The target was lipoate–protein ligase from Thermoprotei.

Target sequence: MLRKFVFKAKKGLIRVKVDANGTIHEIQITGDFFIYPEEALPLLEKKLIGTPYEKEEVKRAISSFVRENNVQMPFVTEEDFVRAIMGES

Starting nanobody (VHH), numbered sequentially along the chain: EVQLVESGGGLVQPGGSLTLSCAASGFLVSSDAMAWYRQAPGKKRELVAFISRADDIDYMDSVKGRFTISRDNAKNSVYLQMNSLRAEDTAVYYCAANLVRLRRYSWGQGTLVTVSS

Co-folded model of the target and the binder:
């Protein structure tokens, strides 16, 4: 099922287009923010494919990805991305 | 075609000041988040300053109070005012744009800042 969300973080916006049916089949994350290295965002999208579409599973996938890839997100948080992906306001 | 061109780098003594400029073409600086990054020899590129589409601004801790990012929509440019420069500020400085519509970042070629006594 295709879903589109916009989440207002403290210092920016996160836009998500997610297609999930029990698990995430496709996801695009964009917005008014920076993360570094810049390749981190498409790699995170790829990591999220096949993840169960459940808050704790998405949270775990993002946390491990950020830690394993030394991702810098000085203006948005891991929780901001989780909330944006799950469609929480 | 999207281009970012930095200028204003040079040699400066500790305690000195420089203003870096970033002229954009192929997109409007008002339409996307803009940032300054820097890379010292042998180090990873690091985010220095950020300005969002909504003019939210933030800085890395080591430059707060010394550096100021600004955007001039009429000149389609972004600036980095650097005051109280220190040896550890020596780096190549890059202007960057998060081009949401193109799903990629655009980078300038960089401008060298050397802080040396």
């Amino acid at each position: 099922m295709l879903r589109k969300f916009v989440f207002k973080a403290k210092k920016g916006l996160i836009r998500v287009k997610v297609d999930a049916n029990g698990t995430i089949h496709e996801i695009q994350i964009t917005g008014d923010f920076f993360i570094y290295p810049e390749e981190a965002l498409p790699l995170l999208e790829k990591k999220l494919i096949g993840t169960p579409y459940e808050k704790e599973e998405v949270k775990r996938a993002i946390s491990s990805f950020v830690r394993e890839n030394n991702v810098q997100m000085p203006f948005v948080t891991e929780e901001d991305f989780v909330r944006a992906i799950m469609g929480e306001s | 075609e999207v281009q970012l061109v930095e200028s204003g780098g040079g040699l400066v003594q500790p305690g000195g000041s420089l203003t870096l400029s970033c002229a954009a073409s192929g997109f409007l600086v008002s339409s996307d988040a803009m940032a300054w990054y820097r890379q010292a020899p042998g180090k990873k590129r690091e985010l220095v300053a950020f300005i969002s589409r909504a003019d939210d601004i933030d800085y890395m801790d080591s430059v707060k109070g010394r550096f100021t990012i600004s955007r001039d929509n009429a000149k389609n440019s972004v600036y980095l005012q650097m005051n109280s420069l220190r040896a550890e500020d020596t780096a190549v400085y890059y202007c960057a744009a998060n081009l949401v519509r193109l799903r990629r970042y655009s980078w300038g070629q960089g401008t060298l800042v050397t802080v040396s006594s």

All structures, and all gains, losses and ties in binding, were computed rather than measured.

## Design 1: Tyr105→Phe

Tyr105, in the binder's CDR3, lay against target Phe34 and Glu38 and hydrogen-bonded to the backbone of Ile35. The Tyr105→Phe variant was predicted to bind the target about as well as the starting nanobody, which remained the parent sequence. Phenylalanine lost the hydrogen bond but packed against all three residues, suggesting that the hydroxyl was dispensable.

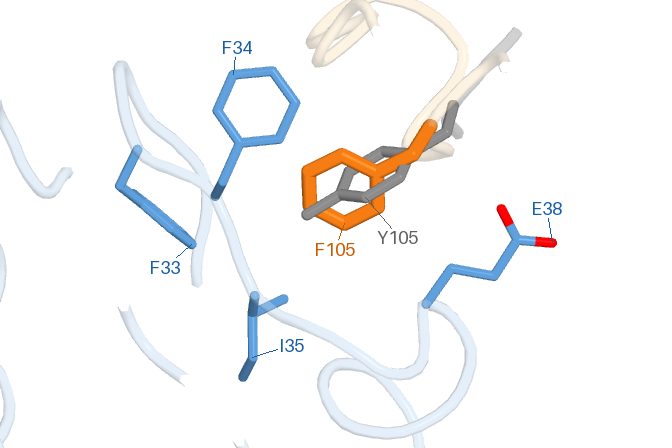
Tyr105→Phe, with the old side chain in gray, the new one in orange, and target Phe33, Phe34, Ile35 and Glu38 in blue. Only one of the repeated predictions is pictured each time, with dashes for its possible hydrogen bonds; the text counts only contacts that most of the models share.

## Design 2: Ser52→Thr

Ser52 in CDR2 only grazed target Asp32. With Ser52→Thr, the binder likely ranked above the parent sequence in predicted binding, and the swap was kept. Threonine rested against Asp32, its extra methyl group perhaps filling a small gap. Elsewhere, binder Phe50 and Ala96 lost their packing against target Phe33 and Phe34, respectively.

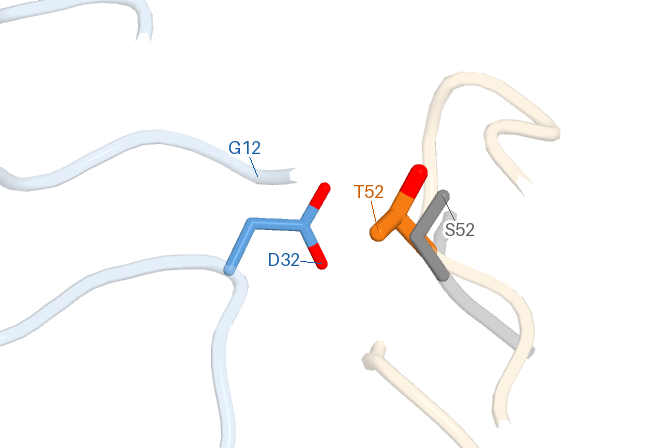
Ser52→Thr beside target Gly12 and Asp32.

## Design 3: Arg53→Ser

Arg53 in CDR2 contacted target Asp32 through packing and a backbone hydrogen bond, and sat near the like charge of target Arg15. The Arg53→Ser variant probably bound about equally in the model and was not retained. Serine kept the backbone bond and added another to Asp32, while binder Arg103 lost a bond to the backbone of target Ile29. Reduced repulsion may have been offset by the lost contacts.

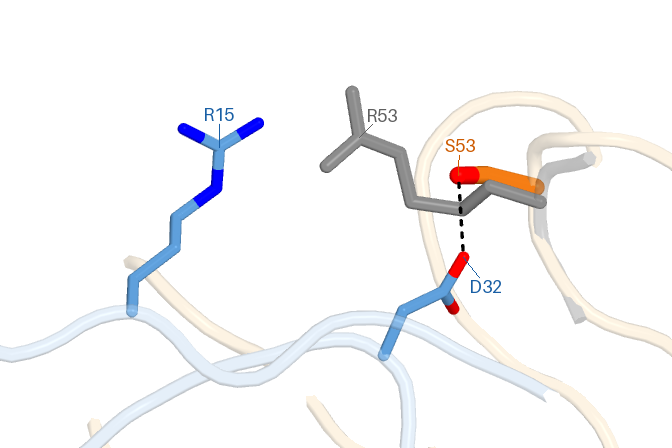
Arg53→Ser with target Arg15 and Asp32.

## Design 4: Asn98→Ile

Asn98 in CDR3 hydrogen-bonded to the target backbone at Gly31 and Phe33 and touched Phe34. The Asn98→Ile variant was predicted to bind worse, so the parent sequence stood. Its placement was too uncertain for contacts to be assigned. An isoleucine side chain cannot form hydrogen bonds, which plausibly contributed to the decline.

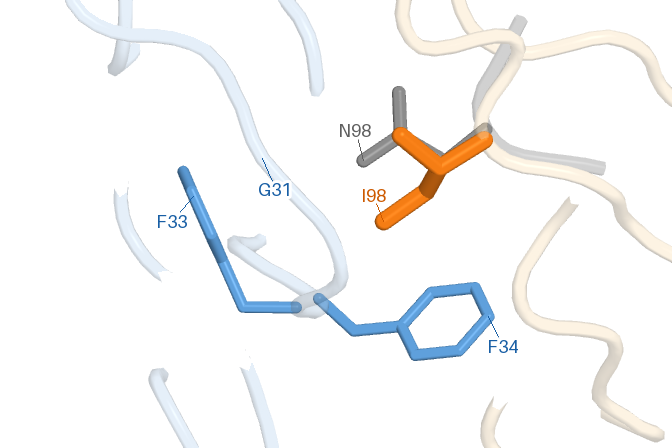
The Asn98→Ile site with target Gly31, Phe33 and Phe34.

## Design 5: Phe50→Trp

Phe50 in CDR2 met two aromatic target residues, Phe34 and Phe75. With Phe50→Trp, the binder likely fell below the parent sequence in computed affinity, and the swap was dropped. Tryptophan kept both contacts and also reached target Lys11 and Asp32. The larger ring may have crowded these charged residues, so that added contact did not mean a better fit.

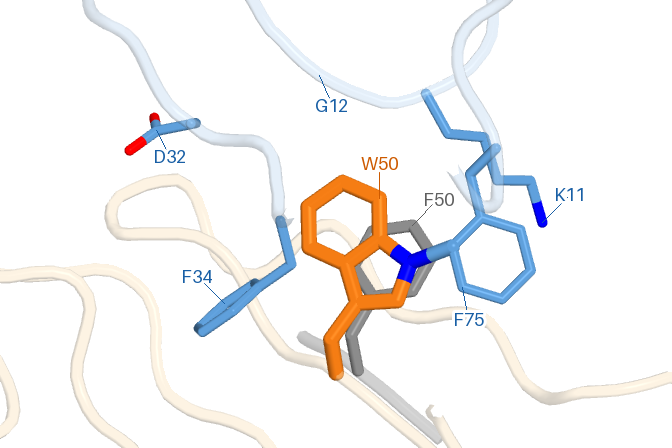
Phe50→Trp among target Lys11, Asp32, Phe34 and Phe75.

## Design 6: Val100→Glu

Val100 in CDR3 leaned on target Thr30. In the prediction, the Val100→Glu variant probably bound better, and it became the parent sequence. Glutamate formed a salt bridge with target Arg15, hydrogen-bonded to Thr30 and the Gly31 backbone, and packed against both of the latter. Its carboxylate apparently engaged polar groups that valine could not use.

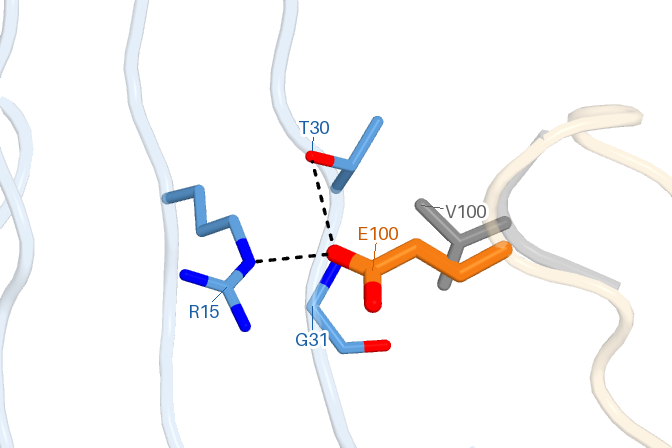
Val100→Glu with target Arg15, Thr30 and Gly31.

## Design 7: Asp58→Leu

Asp58 in CDR2 sat against target Phe75. The Asp58→Leu variant was computed to bind worse and was set aside. Leucine touched target Pro74 as well as Phe75, and binder Phe50 regained contact with target Phe33. These additions did not explain the decline, although removing a negative charge near target Lys11 may have mattered.

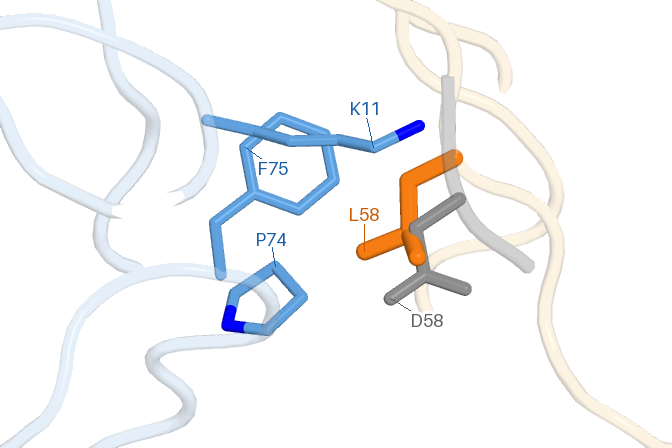
Asp58→Leu near target Lys11, Pro74 and Phe75.

## Design 8: Ala96→Val

Ala96 in CDR3 made only marginal contact with target Phe34. With Ala96→Val, the binder likely surpassed the parent sequence in modelled binding, and the swap was carried forward. Valine packed against Phe34, presumably filling nonpolar space beside the ring. The gain came even though binder Tyr37 lost contact with that ring and binder Arg53 lost its backbone bond to target Asp32.

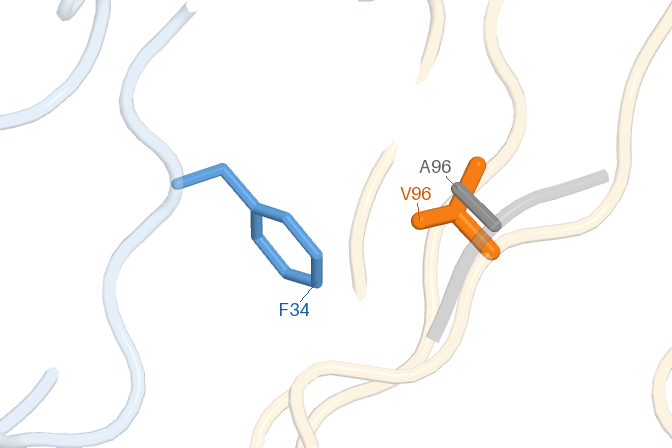
Ala96→Val beside target Phe34.

## Design 9: Tyr105→Val

Tyr105 in CDR3 now covered target Phe34, Ile35 and Glu38 and still bonded to the Ile35 backbone. The Tyr105→Val variant probably bound worse in the model and was discarded. Valine reached only Glu38. Because phenylalanine had been tolerated, the missing ring was a likelier cause than the missing hydrogen bond.

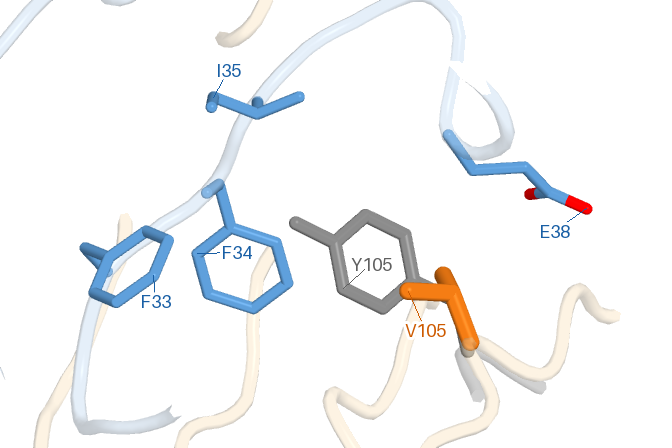
Tyr105→Val with target Phe33, Phe34, Ile35 and Glu38.

## Design 10: Asp58→Val

Asp58 in CDR2 still rested on target Phe75. The Asp58→Val variant was predicted to bind far worse and was not kept. Valine touched target Lys11 and Phe75, and binder Tyr37 regained target Phe34. However, Lys11 lost its packing with binder Phe50 and its hydrogen bond to the backbone of binder Ile57. Both hydrophobic swaps at this position removed the charge, but valine's branching near the backbone may also have unsettled the hold on Lys11.

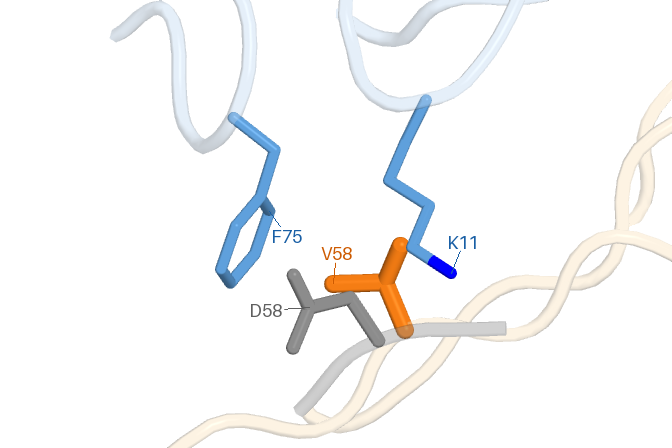
Asp58→Val near target Lys11 and Phe75.

## Design 11: Ala33→Tyr

Ala33 in CDR1 was tucked against target Asp32 and Phe34. With Ala33→Tyr, the binder likely ranked far below the parent sequence in predicted affinity, and the swap was rejected. Tyrosine added contact with target Phe33, but its surroundings rearranged. Binder Phe50 lost target Phe34, binder Tyr37 traded target Tyr36 for Phe34, and binder Asp56 lost its salt bridge to target Lys8, although binder Arg53 gained one to Asp32. The site appeared too tight for a large ring.

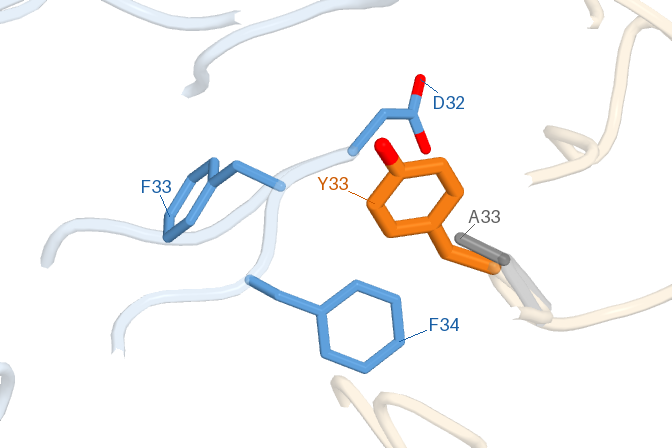
Ala33→Tyr with target Asp32, Phe33 and Phe34.

## Design 12: Tyr105→Arg

In the parent sequence, CDR3 Tyr105 spanned target Phe34, Ile35 and Glu38 and bonded to the Ile35 backbone. The Tyr105→Arg variant probably bound far worse, as computed, and was dropped. Arginine packed only against Glu38, without forming a salt bridge. Binder Arg53 gained a backbone bond and a salt bridge to target Asp32, while binder Asp56 lost contact with target Lys11. A flexible, charged side chain seemed a poor substitute for a ring on this largely nonpolar patch.

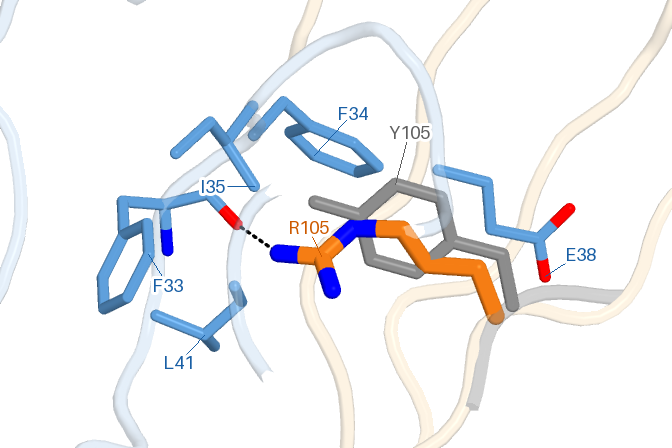
Tyr105→Arg among target Phe34, Ile35, Glu38 and Leu41.

## Design 13: Asn98→Trp

Asn98 in CDR3 still bridged the backbones of target Gly31 and Phe33 while touching Phe34. The Asn98→Trp variant was expected to bind far worse, leaving the parent sequence unchanged. Tryptophan kept the Gly31 bond and Phe34 contact and reached target Leu41, but lost the Phe33 bond. Binder Ala33 and Arg103 also came away from target Asp32 and Thr30, respectively. Together with the isoleucine result, this pointed to a need for a compact polar residue.

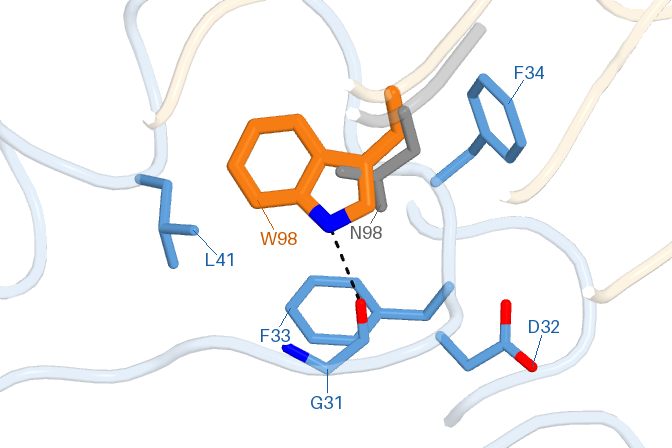
Asn98→Trp with target Gly31, Phe33, Phe34 and Leu41.

## Design 14: Asp56→Glu

Asp56 in CDR2 formed a salt bridge with target Lys8 and lay against Lys11. With Asp56→Glu, the binder likely outranked the parent sequence in computed binding, and the swap was adopted. Glutamate preserved both contacts and added a hydrogen bond to the backbone of target Gly12, while binder Tyr37 returned to target Phe34. The extra methylene probably supplied reach without sacrificing charge.

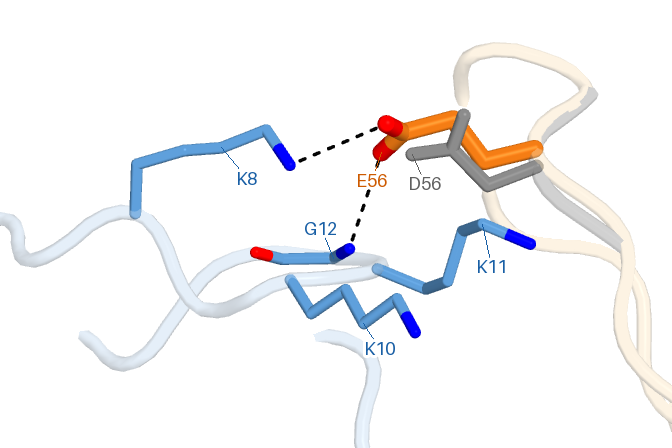
Asp56→Glu beside target Lys8, Lys10, Lys11 and Gly12.

## Design 15: Met34→Tyr

The binder's Met34, in CDR1, scarcely reached the target's Phe34. The Met34→Tyr variant probably bound about equally in the prediction and was not carried forward. Tyrosine made similarly little contact, suggesting that this position contributed little directly. Nearby, binder Leu47 replaced Tyr37 against target Phe34, and binder Arg53 regained its backbone bond to target Asp32.

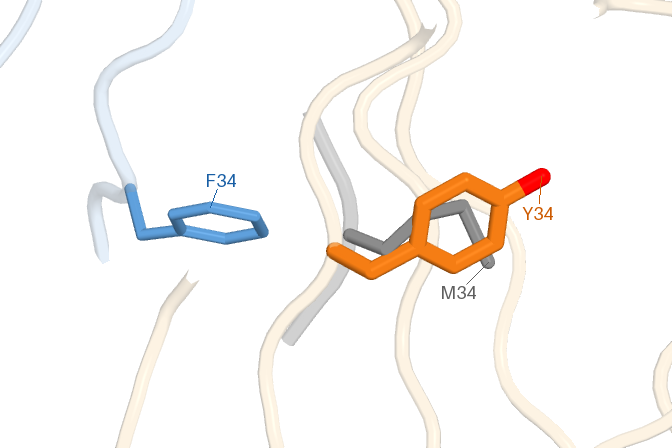
Binder Met34→Tyr with target Phe34.

## Design 16: Glu56→Ile

Glu56 in CDR2 paired with target Lys8, packed against Lys11 and bonded to the Gly12 backbone. The Glu56→Ile variant was predicted to bind far worse and was discarded. Isoleucine only brushed Lys11. Binder Ile57 also lost its backbone bond to that lysine, and binder Tyr37 lost target Phe34. The carboxylate thus appeared to anchor CDR2 to this lysine-rich stretch.

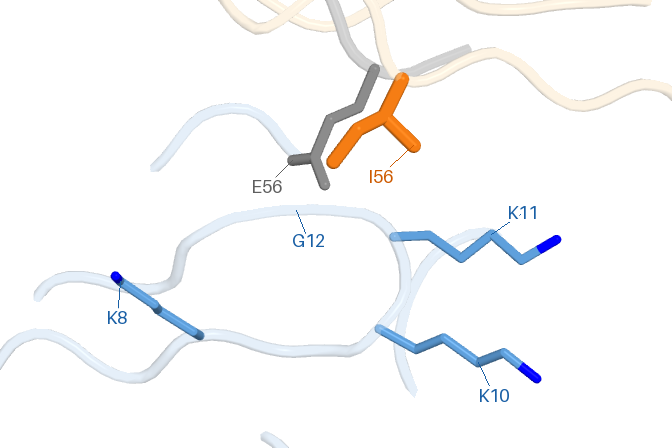
Glu56→Ile beside target Lys8, Lys10, Lys11 and Gly12.

## Final design and target preferences

The best design was Ser52→Thr + Asp56→Glu + Ala96→Val + Val100→Glu. It was predicted to bind far better than the starting nanobody, and its interface was modelled with confidence.

Final sequence: EVQLVESGGGLVQPGGSLTLSCAASGFLVSSDAMAWYRQAPGKKRELVAFITRADEIDYMDSVKGRFTISRDNAKNSVYLQMNSLRAEDTAVYYCVANLERLRRYSWGQGTLVTVSS

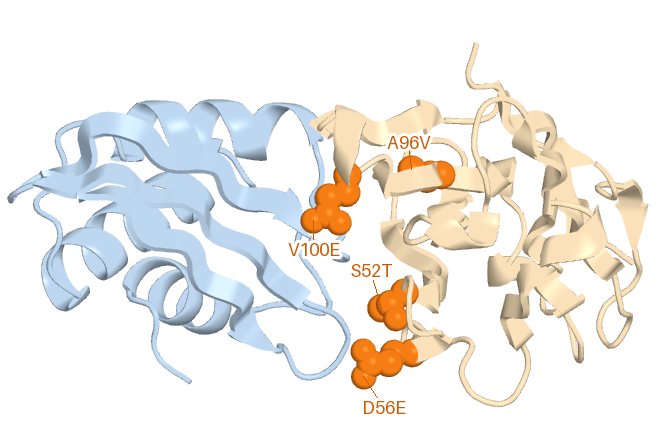
The final complex, with the target in pale blue, the binder in pale orange and the side chains that differ from the start as orange spheres.

The predictions favored a snug nonpolar surface around target Phe34, formed by binder Ala33, Ala35, Tyr37, Phe50, Val96 and Tyr105, with Leu47 and Phe50 covering target Phe75. Position 105 did best with an aromatic ring, and position 98 with an asparagine bonding to the target backbone. Modest enlargement helped at two sites of marginal contact, with threonine at 52 and valine at 96.

Around this core, the predictions favored acidic binder residues facing basic target residues: Glu56 with Lys8, Asp58 with Lys11 and Glu100 with Arg15, all salt bridges in the final model. Serine at binder position 53 and tyrosine at 34 were tolerated without benefit. The predictions disfavored larger rings at 33, 50 and 98, aliphatic replacements at 56, 58 and 98, and loss of the ring at 105.